The target is an RNA-binding protein from an unclassified member of the Flavobacteriaceae, possibly a single domain of it. The site is mostly helical, with hydrophobic side chains flanked by polar and charged ones.

Target sequence: MSDEAKKIKSILGEFISKNALTDGIDSARIQESWRELMGENIDAYTKKISLQQDILVVKLTSSILRQELSYGKDKIIEMINESLGKDKVRDIRFV

The binder is a nanobody, numbered sequentially rather than by an antibody scheme.

Starting sequence: DVQLVESGGGLVQPGGSLRLSCAASESTLGKNSNAWYRQGPGEQRELVAVIFAGGITIYADSVKGRFTISRDNAKNMVYLLMSNLRPEDTAVYYCNRPGSDPWGQGTQVTVSS

The predicted pose of the binder on its target:
Amino acid sequence: MSDEAKKIKSILGEFISKNALTDGIDSARIQESWRELMGENIDAYTKKISLQQDILVVKLTSSILRQELSYGKDKIIEMINESLGKDKVRDIRFV
Amino acid sequence: DVQLVESGGGLVQPGGSLRLSCAASESTLGKNSNAWYRQGPGEQRELVAVIFAGGITIYADSVKGRFTISRDNAKNMVYLLMSNLRPEDTAVYYCNRPGSDPWGQGTQVTVSS
């Protein structure tokens, strides 16, 4: 394997690691802002928040709350993306 | 446990206006989301409006453009300003936090000619 092929392989590995770190940072920022944006009562019903590419998956312990928040999906998405400073989240799945 | 007490209901003619009030027992409104719900005769309770801790508001389609939810943290009050009222808005109105199980007695709004 040539020295050029080793260099390309190493550059690709760094690129992949940086993108994974960036996605992890975005997910953590969303989790930190969730309580401030949605409030303590909704946060108390929130079991898990995960960002899967551009879909935010929010696990709630209340079926009524899942239904109520689904009504305002678009406004919630707008609020989260404004908090991130970029258009990262395209959709929310309440589970 | 925070107690939320509804008031301001009454009898009003179609096209009229009414402001409902929700008094909180403690000064924690700014850290929580608050909502108004209603239950008409023989109907299931439905969400009317939400004000999130972050200040964003959401409305049911049936009331959008006619109702306004607002909050005054200094007075520990949440309000629902209802305009252009219709007979279909006749219901008991409840103030609660989204997802909370304990409900107050509500305040009756009757829209009738």
């Amino acid at each position: 394997m040539s020295d050029e092929a080793k260099k390309i392989k190493s550059i690709l590995g760094e690129f992949i690691s940086k993108n994974a770190l960036t996605d992890g940072i975005d997910s953590a920022r969303i989790q930190e802002s969730w309580r401030e944006l949605m409030g303590e009562n909704i946060d108390a019903y929130t079991k898990k928040i995960s960002l899967q590419q551009d879909i935010l998956v929010v696990k709630l312990t209340s079926s009524i709350l899942r239904q109520e928040l689904s009504y305002g999906k678009d406004k919630i998405i707008e609020m989260i993306n404004e908090s991130l400073g970029k258009d990262k989240v395209r959709d929310i799945r309440f589970v | 446990d925070v107690q939320l007490v509804e008031s301001g209901g009454g009898l009003v003619q179609p096209g009229g206006s009414l402001r409902l009030s929700c008094a909180a027992s403690e000064s924690t409104l700014g850290k929580n989301s608050n909502a108004w719900y209603r239950q008409g005769p023989g109907e299931q309770r439905e969400l009317v409006a939400v004000i999130f801790a972050g200040g964003i508001t959401i409305y049911a389609d049936s009331v959008k453009g006619r109702f306004t939810i607002s909050r005054d943290n200094a007075k520990n009050m949440v309000y629902l300003l209802m305009s252009n009222l219709r007979p279909e808005d006749t219901a008991v109105y409840y103030c609660n936090r989204p997802g909370s199980d304990p409900w107050g007695q509500g305040t009756q709004v009757t829209v009738s000619s």

All structures and binding outcomes here were predicted computationally, not measured.

In the starting design, the first lead, CDR1 hydrogen-bonded to target M38, E40 and N41. CDR2 covered the hydrophobic patch around target M38, I76 and M79, CDR3 reached N41 and Y45, and the framework met E68 and Y71.

## Round 1

The F52L/G54N variant was predicted to bind far more weakly than the starting design. In CDR2, F52 had rested against target M38, I42, L69 and I76, whereas leucine reached only M38. N54 lost the glycine's backbone hydrogen bond to target L37. Either loss could have contributed.

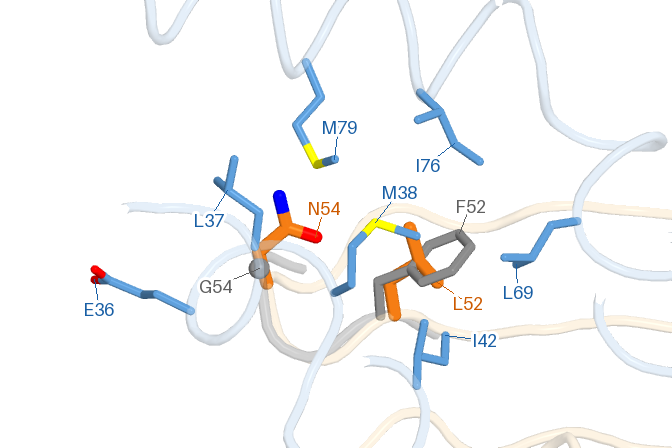
F52L/G54N near target L37, M38 and I76, with old side chains gray, new ones orange and target residues blue. Only one of the repeated predictions is pictured each time, with dashes for its possible hydrogen bonds; the text follows the consensus of the predictions, so the two can differ.

## Round 2

For the binder carrying S33D/G54R, modelled association was strongly disfavored relative to the current lead, and no reliable pose emerged. S33 in CDR1 had hydrogen-bonded to the backbone of target M38. Aspartate may have been unable to replace that hydroxyl, or arginine too bulky for the glycine's place.

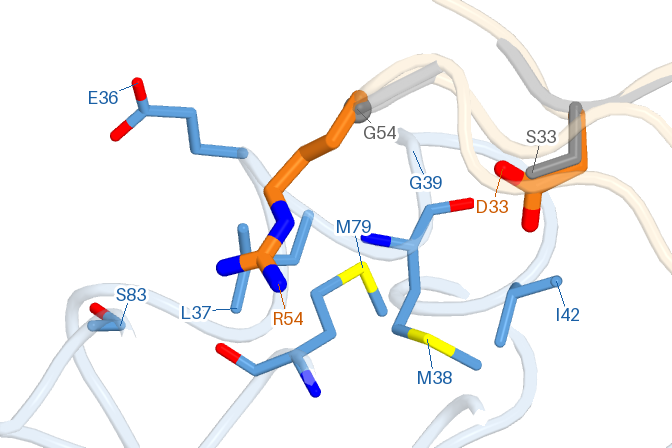
S33D/G54R laid onto the earlier pose, near target L37, M38 and I42.

## Round 3

Introducing S33T/I56E/P98W/S100D raised predicted binding, and this variant became the current lead. T33 kept the serine's hydrogen bonds and added contact with target I42. In CDR3, W98 retained the backbone bond to target N41, spread across I42, E68 and L69, and hydrogen-bonded to E68, while D100 bonded to Y45.

E56 in CDR2 stayed against target M79 but sat near the like charge of E82. F52 lost touch with target I42 and L69, so the tryptophan appeared to take over that surface.

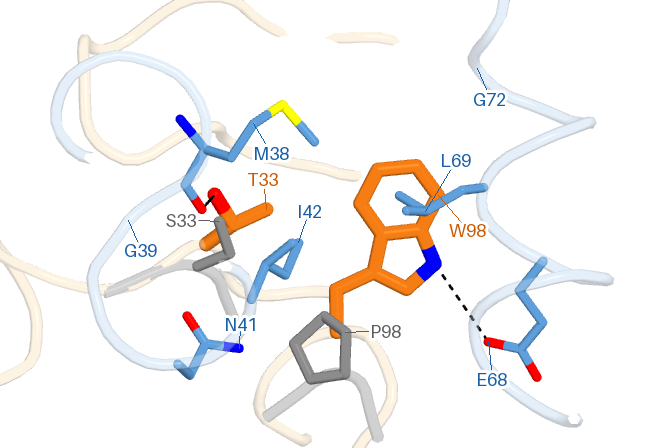
P98W and S33T near target M38, I42, E68 and L69.

## Round 4

As a result of W98P/D100S, predicted affinity was lost, and the lead was kept. Proline only grazed the surface that tryptophan had covered, and serine lost the hydrogen bond to target Y45. Because T33 and E56 remained, this reversal showed that the CDR3 pair contributed, without separating its members.

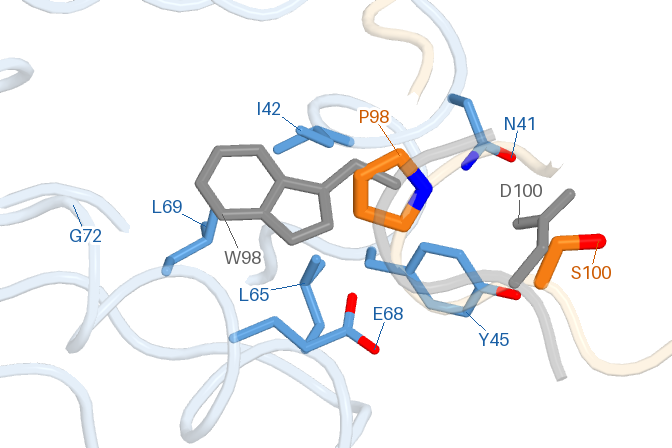
W98P/D100S near target I42, Y45, E68 and L69.

## Round 5

The T33V/D101N variant was expected to bind more strongly than the current lead and replaced it. Valine traded the threonine's hydrogen bonds for nonpolar contact with target M38 and I42. N101 in CDR3 made no lasting contact, where aspartate had only brushed target I64. Binder G99 gained a backbone bond to target E68 as framework Y37 let go of it. Which mutation helped was unclear.

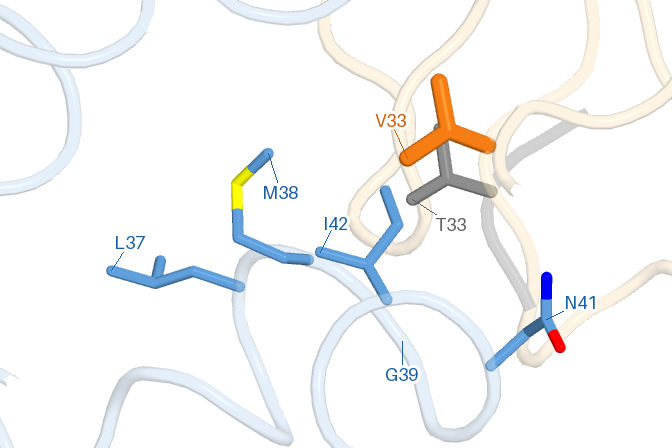
T33V near target M38 and I42.

## Round 6

With F52Y/T57V/W98I/G99L, computed association was strongly disfavored relative to the lead, and the binder could not be placed with confidence. The variant added a hydroxyl to the ring lying against target M38, I76 and M79, shrank W98 and put a side chain on G99. Any of these could have disrupted the fit. Binder T57 had been peripheral.

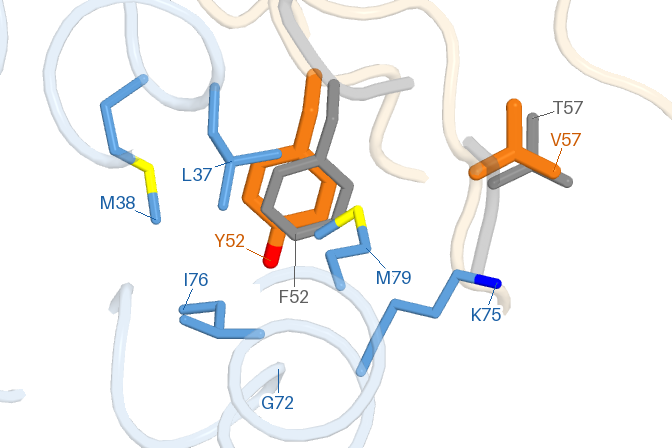
F52Y and T57V near target M38, K75, I76 and M79.

## Round 7

Introducing V33T/Y59F improved predicted binding, making this the current lead. T33 regained its hydrogen bond to the backbone of target M38 while still touching I42. Nearby, binder N32 bonded to the backbone of target E40, G54 bonded to that of L37, and A53 settled against M38.

F59 in CDR2 had no persistent contact, and the tyrosine had only skimmed target Y71. The restored hydroxyl at 33 was a plausible cause, though valine had also been part of a gain and neither was tested alone.

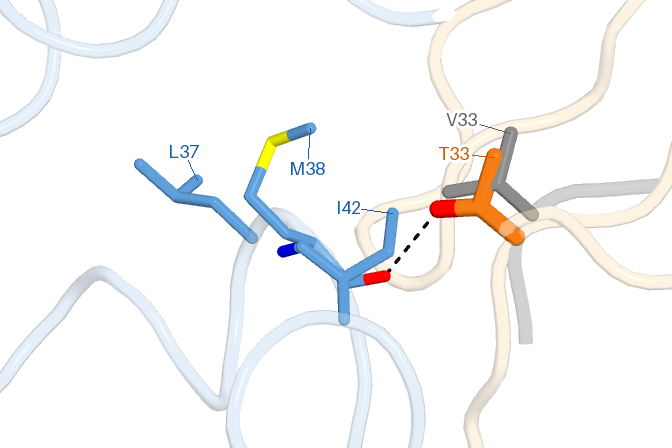
V33T near target L37, M38 and I42.

## Round 8

F52L/A53S/E56R/G99V cost a great deal of predicted affinity and left no dependable pose. In the lead, E56 formed a salt bridge with target K75, which arginine would be expected to repel. The variant also removed the F52 ring, made A53 polar beside target M38 and added bulk at G99.

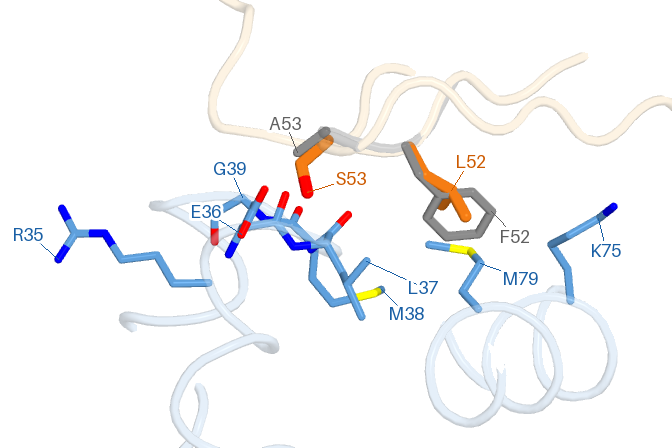
F52L and A53S laid onto the earlier pose, near target L37, M38 and M79.

## Round 9

The T33R/R97F variant was predicted to bind much more weakly than the lead, with no trustworthy pose. Arginine was probably too long for the threonine's place against target M38 and I42, although replacing CDR3's R97, which had leaned on target N41, may also have mattered.

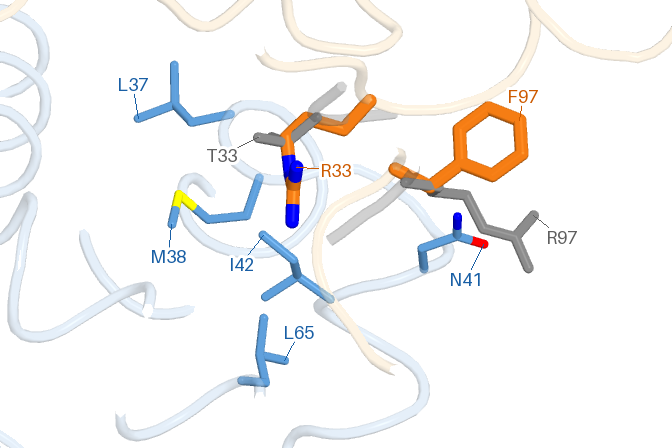
T33R/R97F near target M38, N41 and I42.

## Round 10

For the binder carrying T33V/W98Y, modelled association was heavily disfavored, and its placement was uncertain. An earlier lead had accommodated V33, so suspicion fell mainly on Y98. Its smaller ring and polar tip may have suited target I42 and L69 poorly.

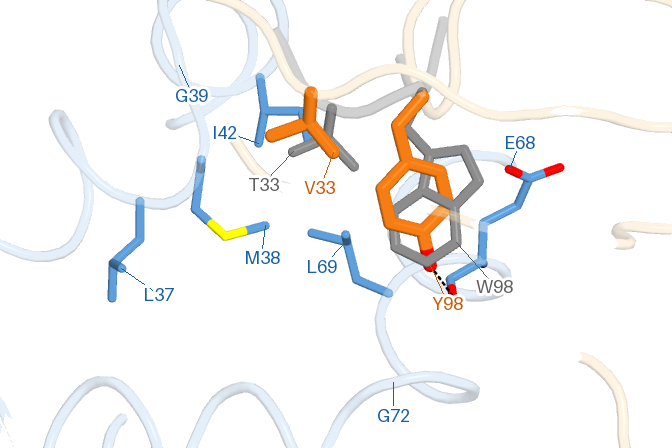
W98Y and T33V near target M38, I42 and L69.

## Round 11

Introducing K31G/F52M/G54L/D100Y sharply lowered predicted binding. G31 in CDR1 kept the backbone bond to target E40, but M52 held only M38 and M79, losing K75 and I76. L54 touched target E36 and L37 at the expense of the backbone bond to L37, and binder A53 lost its bond there too. Y100 exchanged a hydrogen bond to target N41 for contact with Y45.

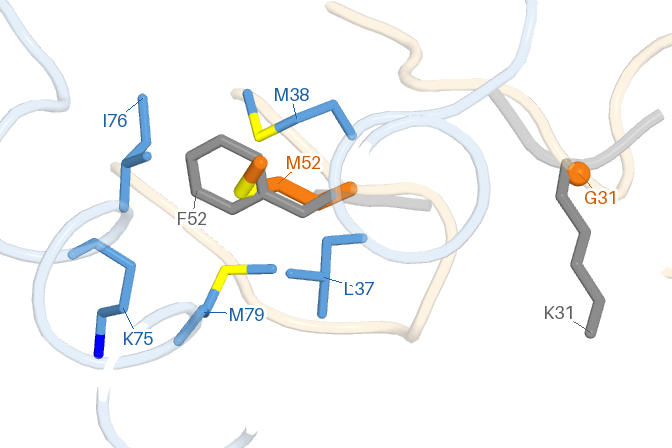
F52M and K31G, with target M38, K75, I76 and M79.

## Round 12

As a result of A53T/F59Y/W98F/D100Y, much of the computed affinity was lost. F98 still covered target I42, E68 and L69 and added L65, while T53 bonded to the backbone of E36 and L37, and Y59 to Y71. However, Y100 lost the bond to target N41, and binder G54 and G99 lost their backbone bonds. These losses apparently outweighed the additions.

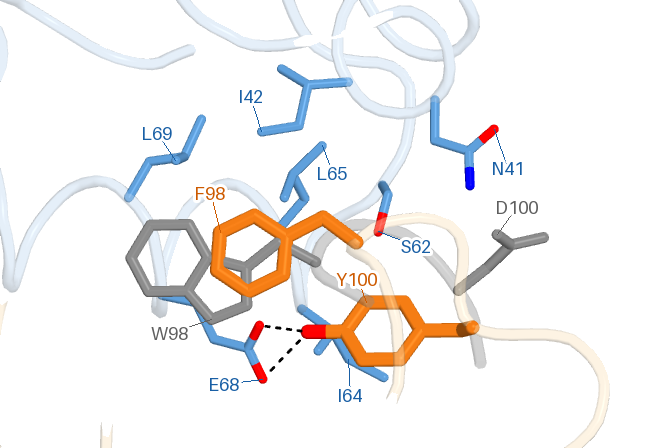
W98F and D100Y near target N41, I42, L65 and L69.

## Round 13

The F59Y/D100E variant was expected to bind far less well than the current lead. Y59 gained a backbone bond to target Y71, but E100 lay against Y45 instead of bonding to N41. Binder N32 and G54 also lost their bonds to target E40 and L37. Since earlier leads had carried Y59, the longer acid was a likely contributor, suggesting that reach mattered as well as charge.

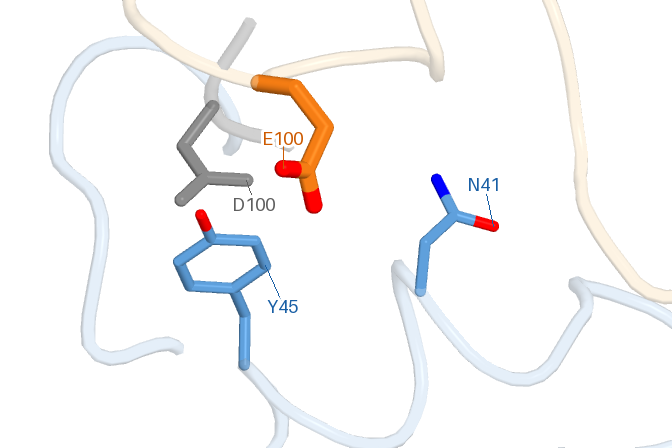
D100E near target N41 and Y45.

## Round 14

With T33D/D100S, predicted association was strongly disfavored, and no credible pose was found. Designs with S100 had docked before, whereas D33 had also accompanied a lost pose in round 2. A carboxylate probably fitted badly beside the backbone of target M38 and the nonpolar I42.

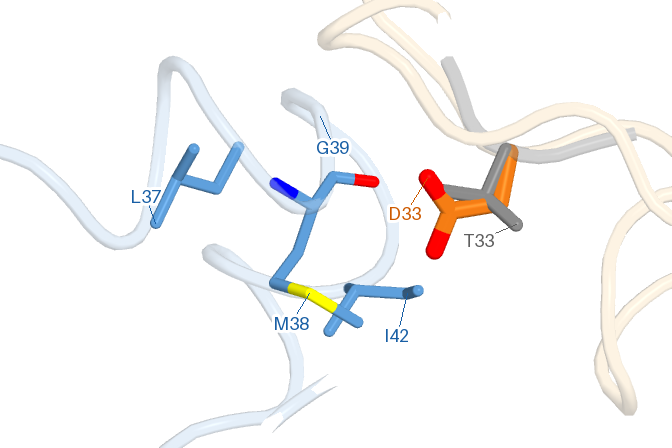
T33D laid onto the earlier pose, near target M38 and I42.

## Round 15

Introducing N32Y/T33P/A53T/W98P greatly reduced predicted binding and left the pose unresolved. The variant removed side chains that hydrogen-bonded to the backbone of target M38, E40 and N41, along with the tryptophan over I42 and L69. No single mutation could be blamed.

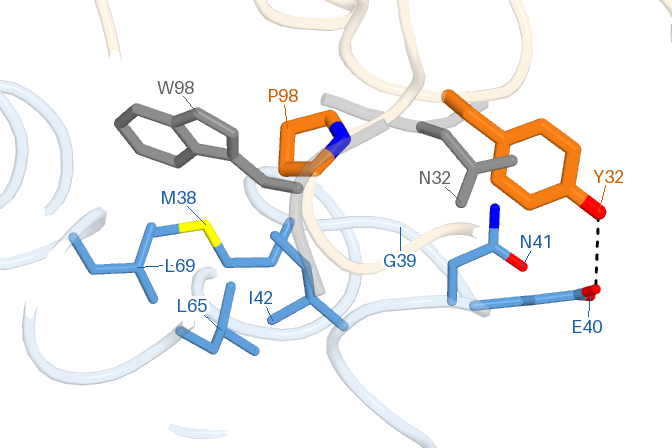
W98P and N32Y near target E40, N41, I42 and L69.

## Round 16

N32S/F52K brought a large loss of modelled affinity, without a reliable pose. Lysine would have put a positive charge into the hydrophobic patch beside target K75. Serine may also have been too short to reach the backbone of target E40 and N41.

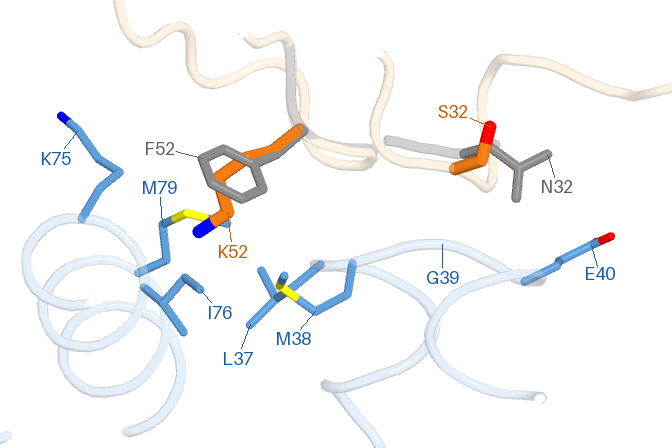
F52K and N32S laid onto the earlier pose, near target M38, E40, K75 and I76.

## Round 17

The K31R/T33V/G54V/G99W variant was predicted to bind much more weakly than the lead. R31 gained a salt bridge to target E40, and W99 covered N41, I42, Y45 and L65. Yet the mutations at binder 33, 54 and 99 gave up hydrogen bonds to target M38, L37 and E68, respectively. The extra packing seemingly did not compensate.

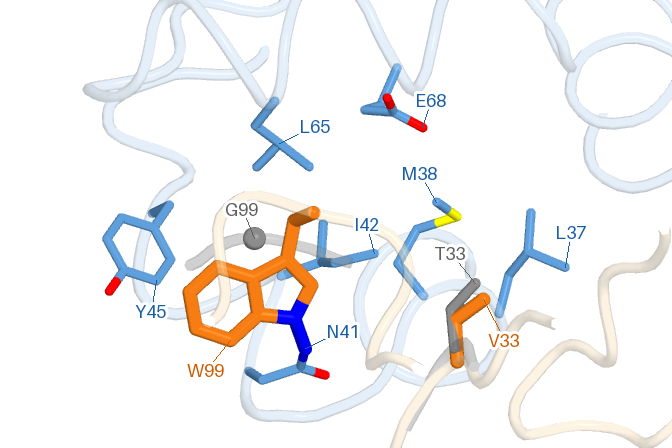
G99W and T33V near target M38, I42, Y45 and L65.

## Round 18

For the binder carrying E56A/G99N, computed association was strongly disfavored relative to the lead. A56 still touched target M79 and removed the like charge near E82, but sacrificed the salt bridge to K75. N99 met target I64 instead of bonding to E68, and neighboring W98 lost its backbone bond to target N41.

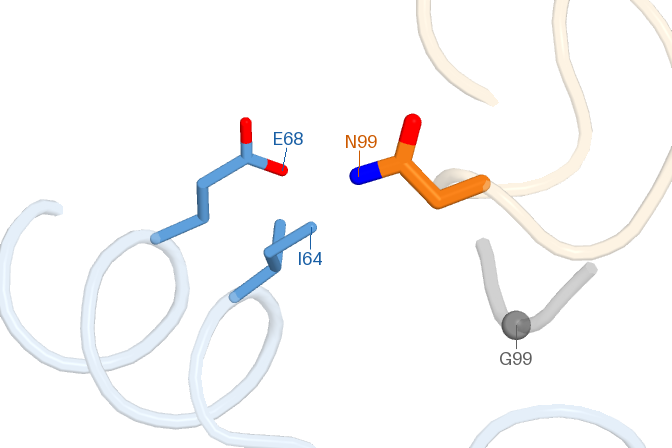
G99N near target I64 and E68, with the old binder laid onto the new pose.

## Round 19

Introducing F52K/D100S lowered predicted binding steeply, and no pose could be trusted. Serine removed the aspartate that bonded to target N41, but the repeat of round 16's result pointed more toward lysine among target M38, I76 and M79.

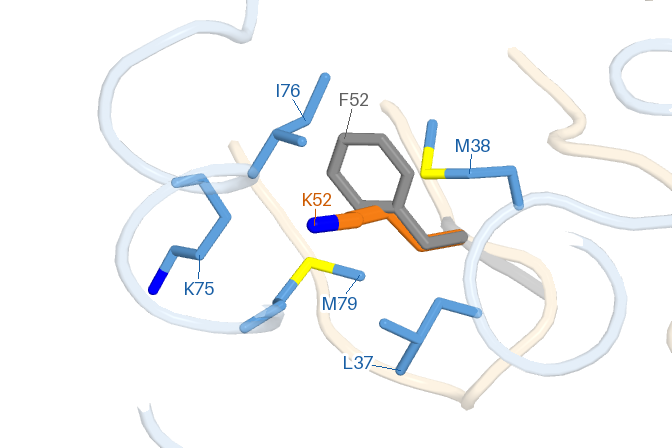
F52K laid onto the earlier pose, near target M38, K75, I76 and M79.

## The final design

The best design was the round 7 lead, carrying S33T/I56E/Y59F/P98W/S100D/D101N. It was predicted to bind far better than the start, with a confidently modelled interface.

Final sequence: DVQLVESGGGLVQPGGSLRLSCAASESTLGKNTNAWYRQGPGEQRELVAVIFAGGETIFADSVKGRFTISRDNAKNMVYLLMSNLRPEDTAVYYCNRWGDNPWGQGTQVTVSS

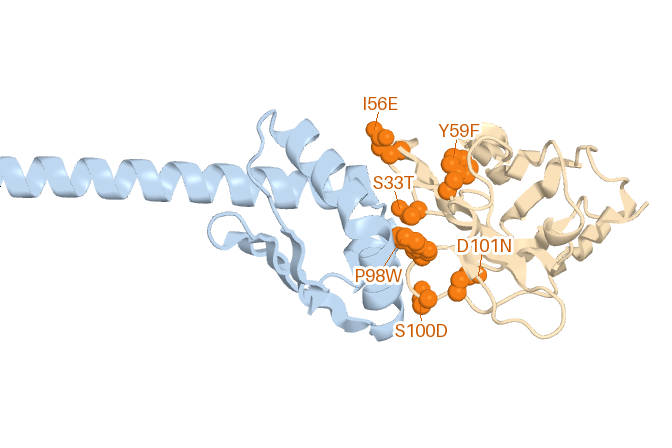
The final complex, with the target pale blue, the binder pale orange and side chains that differ from the start as orange spheres.

## What the target wants

The predictions favored large hydrophobic rings at binder 52 and 98: phenylalanine against target M38, K75, I76 and M79, and tryptophan over I42, E68 and L69. Around them, they favored compact residues that hydrogen-bond to the target backbone, with N32 at E40 and N41, T33 at M38, and A53 and G54 at L37. Serine and valine were also accommodated at 33.

Binder G99 bonded through its backbone to target E68, D100 supplied a short acid for N41, and E56 paired with K75 despite nearby E82. F59 and N101 were retained without a clear contact role.

The predictions disfavored variants with charge at binder 33 or 52, other residues at 52 or 98, side chains at 54 or 99, or anything longer than aspartate at 100. Every round changed several residues, so these preferences are inferences. Across them, extra packing repeatedly failed to make up for lost hydrogen bonds.